Designing a nanobody against a bacterial phosphoesterase-domain protein

Our target is a bacterial protein containing a calcineurin-like phosphoesterase domain. The site is mostly loop: a largely hydrophobic stretch near the start of the chain, bordered by the end of a helix and some strand residues.

Here is the target sequence: MLNMTFPLPVHLQKSKFLLMQLPVYFISDIHLMLNYDEQEKNRQEKLFQFMDSVAQSGGTLFIIGDLYDFYFEYKHVIPKVYFPLYQKLYSLKNTGVEIHFITGNHDHWTMDFMNQTLSTKVYFDDVSLEIHGKRFYMTHGDGILSWDRGYRLLKAVIRNKLFIWLYRWIHPTIGYGIANAISKRGRHYEHSREYNEKVLKELRIFTETIAADGHDYVLTGHYHQACIENVNGGKLVVLGDWLQYFSYAVFDGNDIELKFWEENA

And here is the starting nanobody: QLQLVESGGGLVQAGGSLRLSCTASGSANTMGWFRQGPGKEREFVAVINVAGGNTYYVDSVKGRFTISRDNAKNTLYLQMNSLKSEDTAVYYCAAYARGGDDYYDYWGKGTRVTVSS

The two are predicted to dock like this:
Amino acid sequence: MLNMTFPLPVHLQKSKFLLMQLPVYFISDIHLMLNYDEQEKNRQEKLFQFMDSVAQSGGTLFIIGDLYDFYFEYKHVIPKVYFPLYQKLYSLKNTGVEIHFITGNHDHWTMDFMNQTLSTKVYFDDVSLEIHGKRFYMTHGDGILSWDRGYRLLKAVIRNKLFIWLYRWIHPTIGYGIANAISKRGRHYEHSREYNEKVLKELRIFTETIAADGHDYVLTGHYHQACIENVNGGKLVVLGDWLQYFSYAVFDGNDIELKFWEENA
Amino acid sequence: QLQLVESGGGLVQAGGSLRLSCTASGSANTMGWFRQGPGKEREFVAVINVAGGNTYYVDSVKGRFTISRDNAKNTLYLQMNSLKSEDTAVYYCAAYARGGDDYYDYWGKGTRVTVSS
């Protein structure tokens, strides 16, 4: 049975938040792990220190995909391993920080928990917003690359409502076991300098297309690179990750800047 | 429904000063000022976060305009000094507040400021 609260794709939300709380922070690709060991605990504490600084500013936080290494919600069950994050987001919302989450390729399968309990606005597709007079295009970025047709097919399958319904019938221990095995394979792959340059070239072309449609900033994650570039007509922001870069973008009402969290430097 | 009432607009000579006020009927997360000059689009002027008190300004008014808030009275102020003819506009008070599960911008009717040369 399809759940009426089952998240539906939101292709583009065209809205203005002219008085959205400043500063506006952007992070991506946190990949909270299914195995909560001491190394993972220490990594999450670094993220939480960043979130404390967001709370002190009283602004807004966007999480642009892959907050979780794998997140699949059931009507009455949520993955317990992420409880430290749930506690932190709950605390953060109570400070007045506004939280927005754009799902990625690892955590598309949310239901109502994050929205209702954690007061997090959840988006299931790319987002176009005008914030303080600047037009933001925010995408997780999965499936942009021209050569990655196999992934685009996989994306269509795993986001299909029937597939999701069938997968939900698998015992949660087995379903999460499968996801954990897939995640372990992916974590050990490093890309060549040549591959990274090819990715950036494609992202620049994508950014030119979006900027031609009137956007000032294009923010993307997924590719685990951290950079900010002026591209003809707009600005490309690649958000990095919270595995290697610990990077974030901040918009102060006038312009956007890419920064690296240095608390533990 | 949050209601916003502006006051303090008027005619002033270039180089002069003027103070705008905005009284809100309830609480807001953020309050700020926008303006719309003759034949121009509405533009951001200044904003203040209610919880943290942080303020943000458009570059053209930095150092000349000061936004502030009286927490006890739910009243927002804009102190405008060293006024220039390009500051001539209708100034709108705005507020950003949560309504149910979503956020909304609320607008006042505006107060006219004219800076004579």

Numbering runs sequentially along each chain, with no antibody scheme. All structures and binding effects here are computed, not measured, and may be mistaken.

In the starting model, the binder's F34, Y96 and W107 gather around the target loop near L18 and L19, while its T30, N49, Y56 and D105 hydrogen-bond to that loop's backbone. We compare each step with the running best, initially this design.

1. We begin with N49L, which ranks far worse. The binder's N49 hydrogen-bonds to the backbone of target L22. Leucine is similar in size but cannot make that bond, and the nanobody can no longer be placed reliably. The likely lesson is that this exposed backbone needs a polar partner.

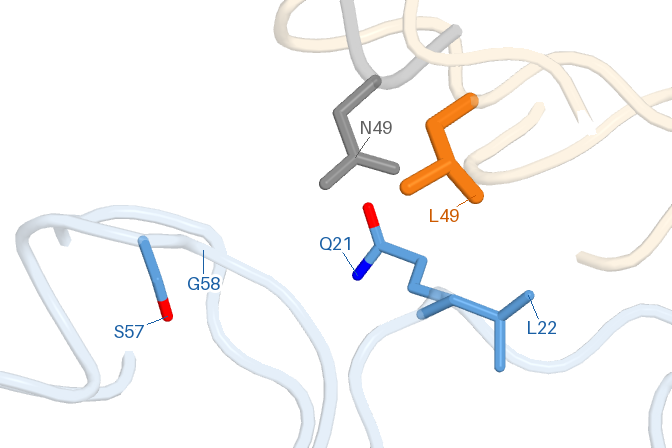
N49L beside target Q21, L22, S57 and G58, with the old side chain gray, the new one orange and target residues blue. The close-ups each come from a single predicted structure, whose polar contacts are dashed; the discussion ignores those that don't recur across predictions.

2. Y103N is expected to hurt. The binder's tyrosine rests against target E98, and with asparagine there is no dependable model of the complex. A short amide probably cannot replace the ring's broad surface.

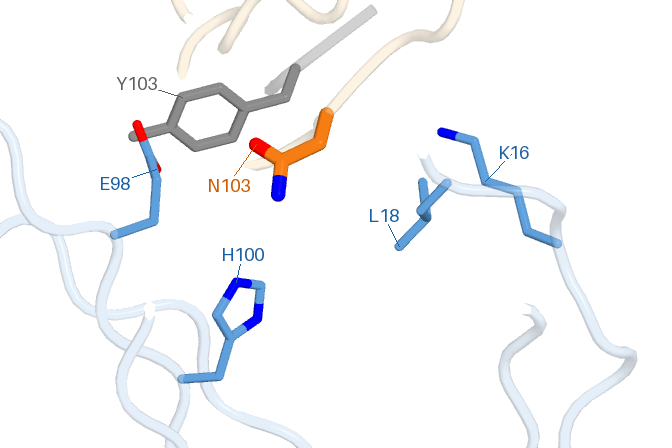
Y103N with target K16, L18, E98 and H100.

3. Next comes N29S+G32D+Y103I, and it ranks far worse. Originally, binder N29 lies against target Q21, G32 just grazes target L19, and Y103 meets target E98. The variant's placement is uncertain. Putting a charge beside a leucine could be costly, but we cannot separate that from the other mutations.

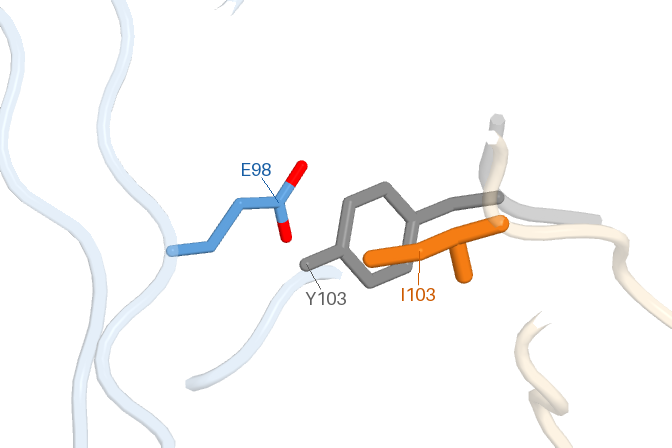
Y103I near target E98, with the variant superimposed on the earlier design's pose.

4. With Y56M+Y103N+D105E, the design ranks far worse. Binder Y56 touches target L22 and bonds to its backbone, while binder D105 bonds to the backbone of target L18. Methionine lacks the hydroxyl, glutamate moves the acid farther out, and Y103N is already unfavorable alone. No convincing complex emerges to show which matters most.

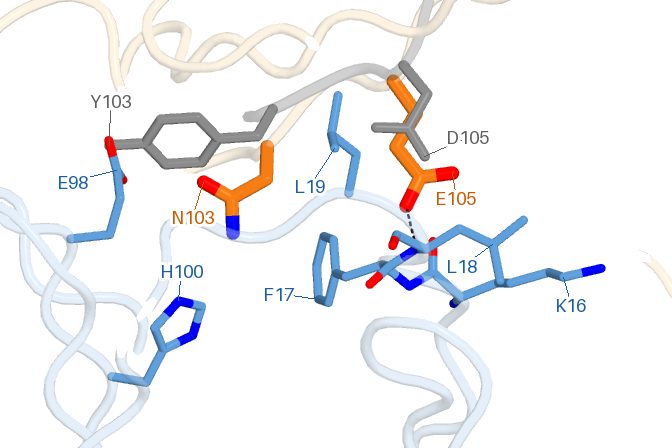
D105E and Y103N with target K16 through L19, E98 and H100.

5. R98K+G99T+D105T ranks about level, so we keep the starting design. Binder position 98 loses its contact with target S119, and position 99 has no lasting partner either way. T105 trades the bond to target L18 for bonds to the backbone of target K16. The nanobody shifts: its F44 meets target H132, its D59 bonds to target N254, and its D102 forms a salt bridge with target K16, while its T30 loses the bond to target L19. Gains and losses seem to cancel.

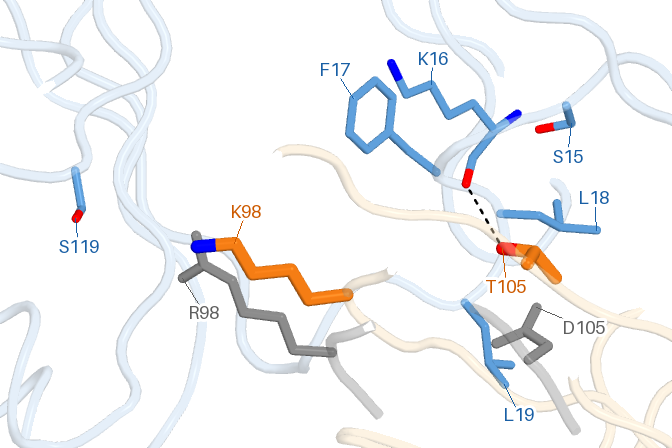
D105T and R98K with target S15 through L19 and S119.

6. Now take D105T alone: it ranks worse. The aspartate that bonded to target L18's backbone is gone, and the model finds no reliable arrangement. Threonine's acceptability in the previous step therefore appears to depend on the accompanying mutations.

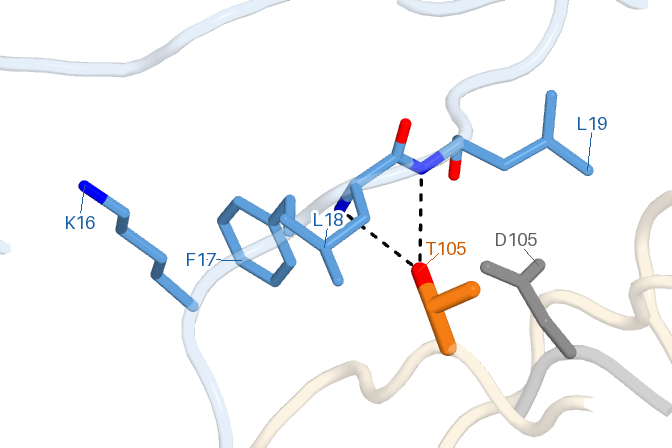
D105T beside target K16, F17, L18 and L19.

7. A28S+N54K+Y96R is expected to hurt a great deal. Binder A28 has no regular partner, but N54 bonds to the backbone of target S57, and Y96 nestles among target F17, L19 and M20 while bonding to target E98. The variant cannot be positioned with confidence. Arginine may suit those greasy neighbors poorly, even with an acid nearby, though this step does not isolate it.

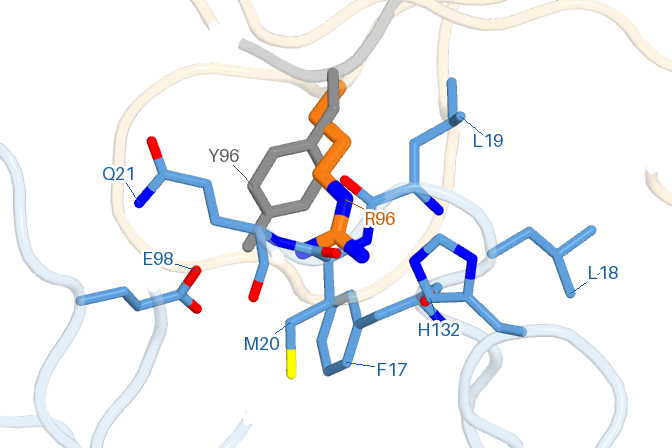
Y96R among target F17 through Q21, E98 and H132, with the variant overlaid on the earlier design's pose.

8. Y104E leaves the ranking essentially unchanged and is not kept. Neither side chain makes a persistent contact with the target, which plausibly explains why such a large chemical change matters so little.

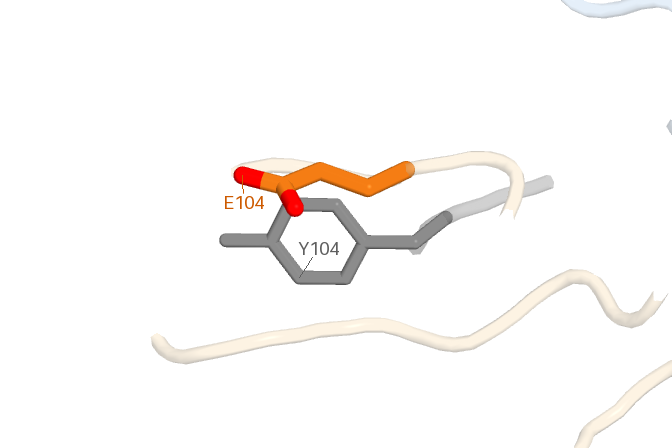
Y104E, with no target residue near enough to draw.

9. The combination N49E+Y96D+D105T ranks far worse. It alters the binder's hydrogen-bond partners for target L22 and L18, and replaces the ring beside target F17, L19 and M20 with a small acid, which target E98 might repel. With no trustworthy pose, the blame remains shared.

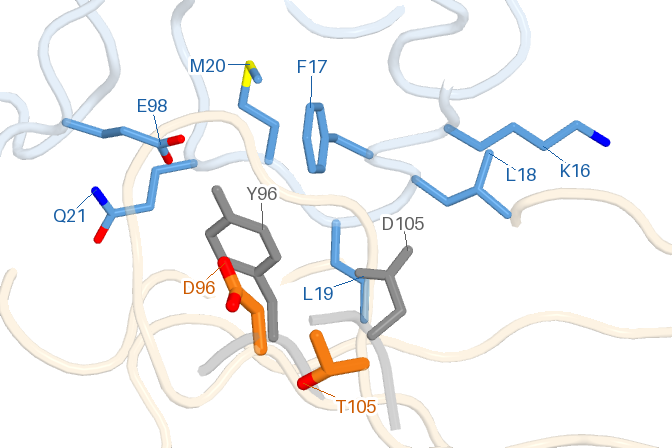
Y96D and D105T near target K16 through Q21 and E98, with the variant placed on the earlier design's pose.

10. T30Q is expected to help greatly, and it becomes the running best. Threonine touched target L19 and bonded to its backbone. Glutamine instead bonds to the backbone of target M20 and L22 and lies against target Q21. The nanobody shifts, bringing its F34 onto target H132 and its F44 onto target L22 and H132. A longer side chain, tipped with an amide that both donates and accepts hydrogen bonds, seems well matched to this loop.

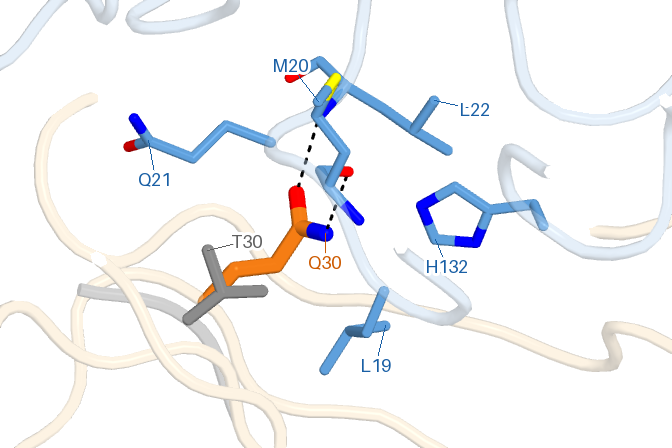
T30Q with target L19 through L22 and H132.

11. On that background, N29L ranks worse, and we set it aside. Leucine keeps the contact with target Q21 and adds target G96, and binder R42 reaches target F17. But binder Q30 loses its bond to target M20, and binder E41 approaches the like-charged target E130. Those costs may outweigh the extra packing.

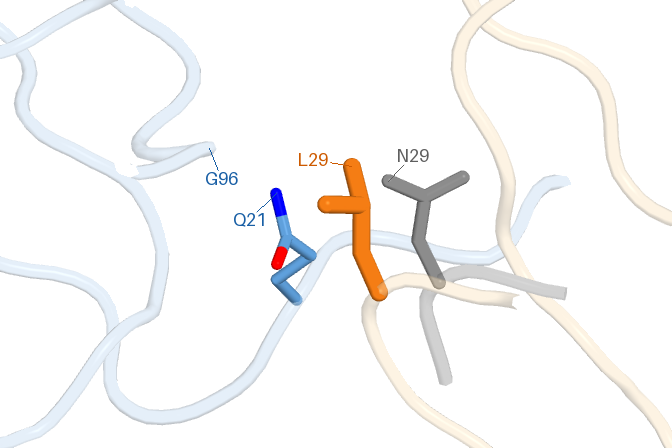
N29L beside target Q21 and G96.

12. N29L+G52N+Y104E ranks better, so all three mutations join T30Q in the running best. Binder position 29 still touches target Q21, and position 104 still has no stable partner. Where glycine made no lasting contact, N52 bonds to the backbone of target S57. Binder V47 also meets target H132, and binder N49 switches its bond from target L22 to Q21. G52N is a tempting explanation, given how the other two fare singly, but it is never tested alone, so the gain belongs to the combination.

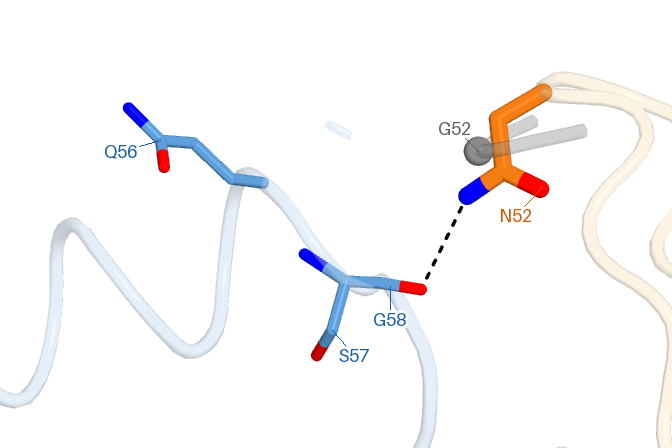
G52N with target Q56, S57 and G58.

13. For Y96I, the ranking is about the same, and tyrosine stays. Isoleucine keeps contact with target L19, M20 and Q21 but gives up F17 and E98. Binder N52, R98 and Y103 gain bonds to the backbone of target Q56, K93 and G96, respectively. Meanwhile binder Q30 loses its bonds to target L19 and M20, and binder V47 leaves target H132. Another hydrophobic residue can apparently serve here, with some compensation elsewhere.

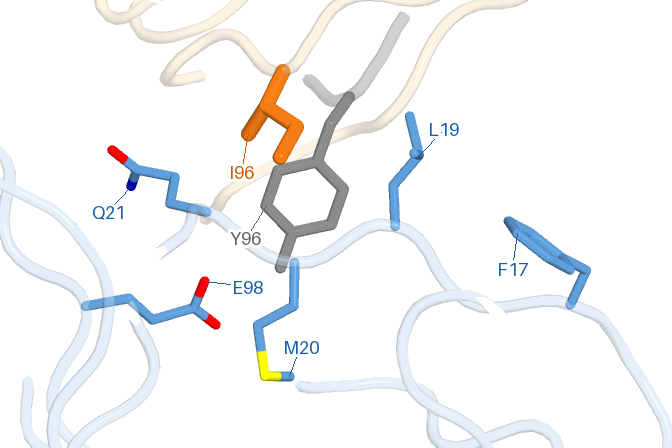
Y96I among target F17, L19, M20, Q21 and E98.

14. Q30S is expected to hurt badly. In the running best, glutamine bonds to the backbone of target L19, M20 and L22, and serine retains only the L19 bond. Binder N49 returns from target Q21 to L22, and binder F44 loses its contact with target L22. Serine is polar, but probably too short to span the loop.

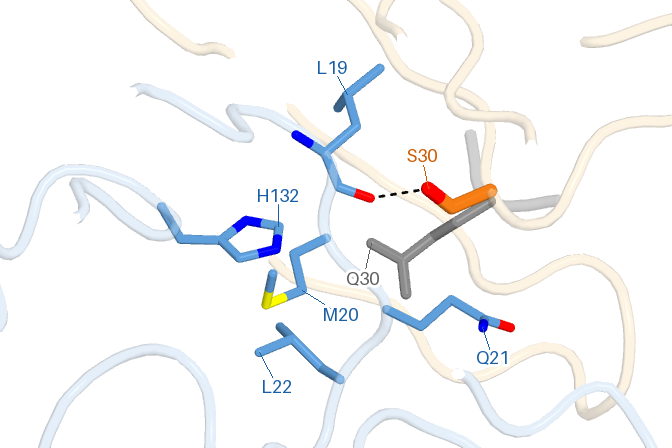
Q30S beside target L19 through L22 and H132.

15. Q30T, which restores the original residue, ranks far worse. Threonine merely leans on target L19, with none of glutamine's backbone bonds. Binder N49 also loses its bond to target Q21, and binder D59 its bonds to target N254. This supports the idea that glutamine's reach helps seat the wider interface.

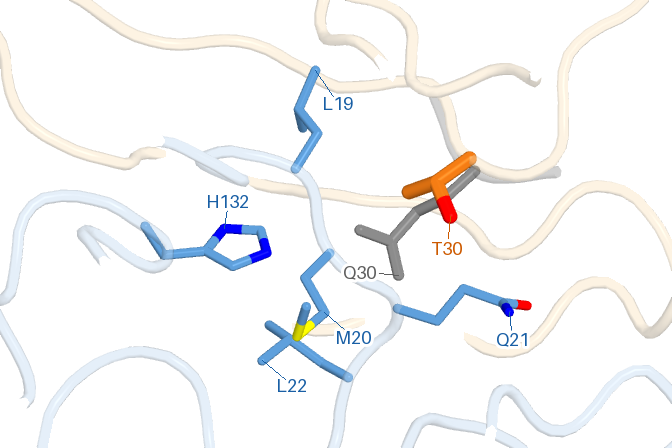
Q30T with target L19 through L22 and H132.

The best design overall is the one from step 12, N29L+T30Q+G52N+Y104E. It ranks far better than the start, and its interface is predicted with confidence.

Here is its sequence: QLQLVESGGGLVQAGGSLRLSCTASGSALQMGWFRQGPGKEREFVAVINVANGNTYYVDSVKGRFTISRDNAKNTLYLQMNSLKSEDTAVYYCAAYARGGDDYEDYWGKGTRVTVSS

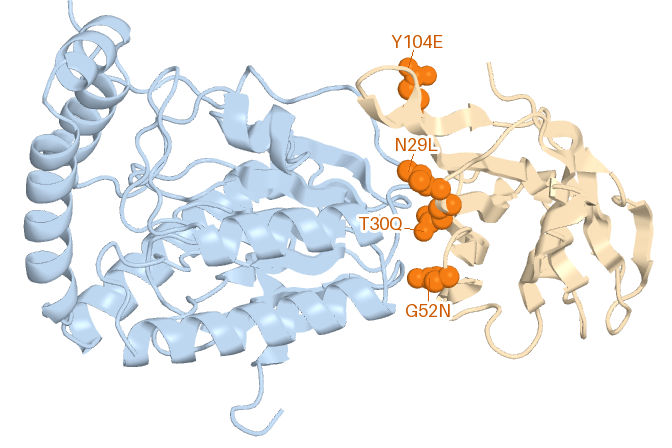
The whole final complex, with the target pale blue, the binder pale orange and side chains that differ from the start as orange spheres.

So what does this target want? The predictions favor a binder that hydrogen-bonds to the backbone of the target's L18 to L22 loop while covering its hydrophobic side chains. The clearest preference is glutamine at binder position 30, supported by a polar asparagine at 49, aspartate at 105 and tyrosine at 103. Position 96 accepts a hydrophobic residue, either tyrosine or isoleucine.

Around that core, the model has binder F34, F44, V47, Y56 and W107 covering the loop and neighboring target H132. Binder N52 and N54 bond to target S57, and binder D59 to target N254, although none of these positions is tested singly. Binder position 104 tolerates either tyrosine or glutamate, while leucine at 29 is favored only in combination.

The predictions argue against short side chains at 30, leucine at 49, asparagine at 103 and threonine alone at 105. Charged residues at 96 also look risky, but that evidence comes only from combined mutations.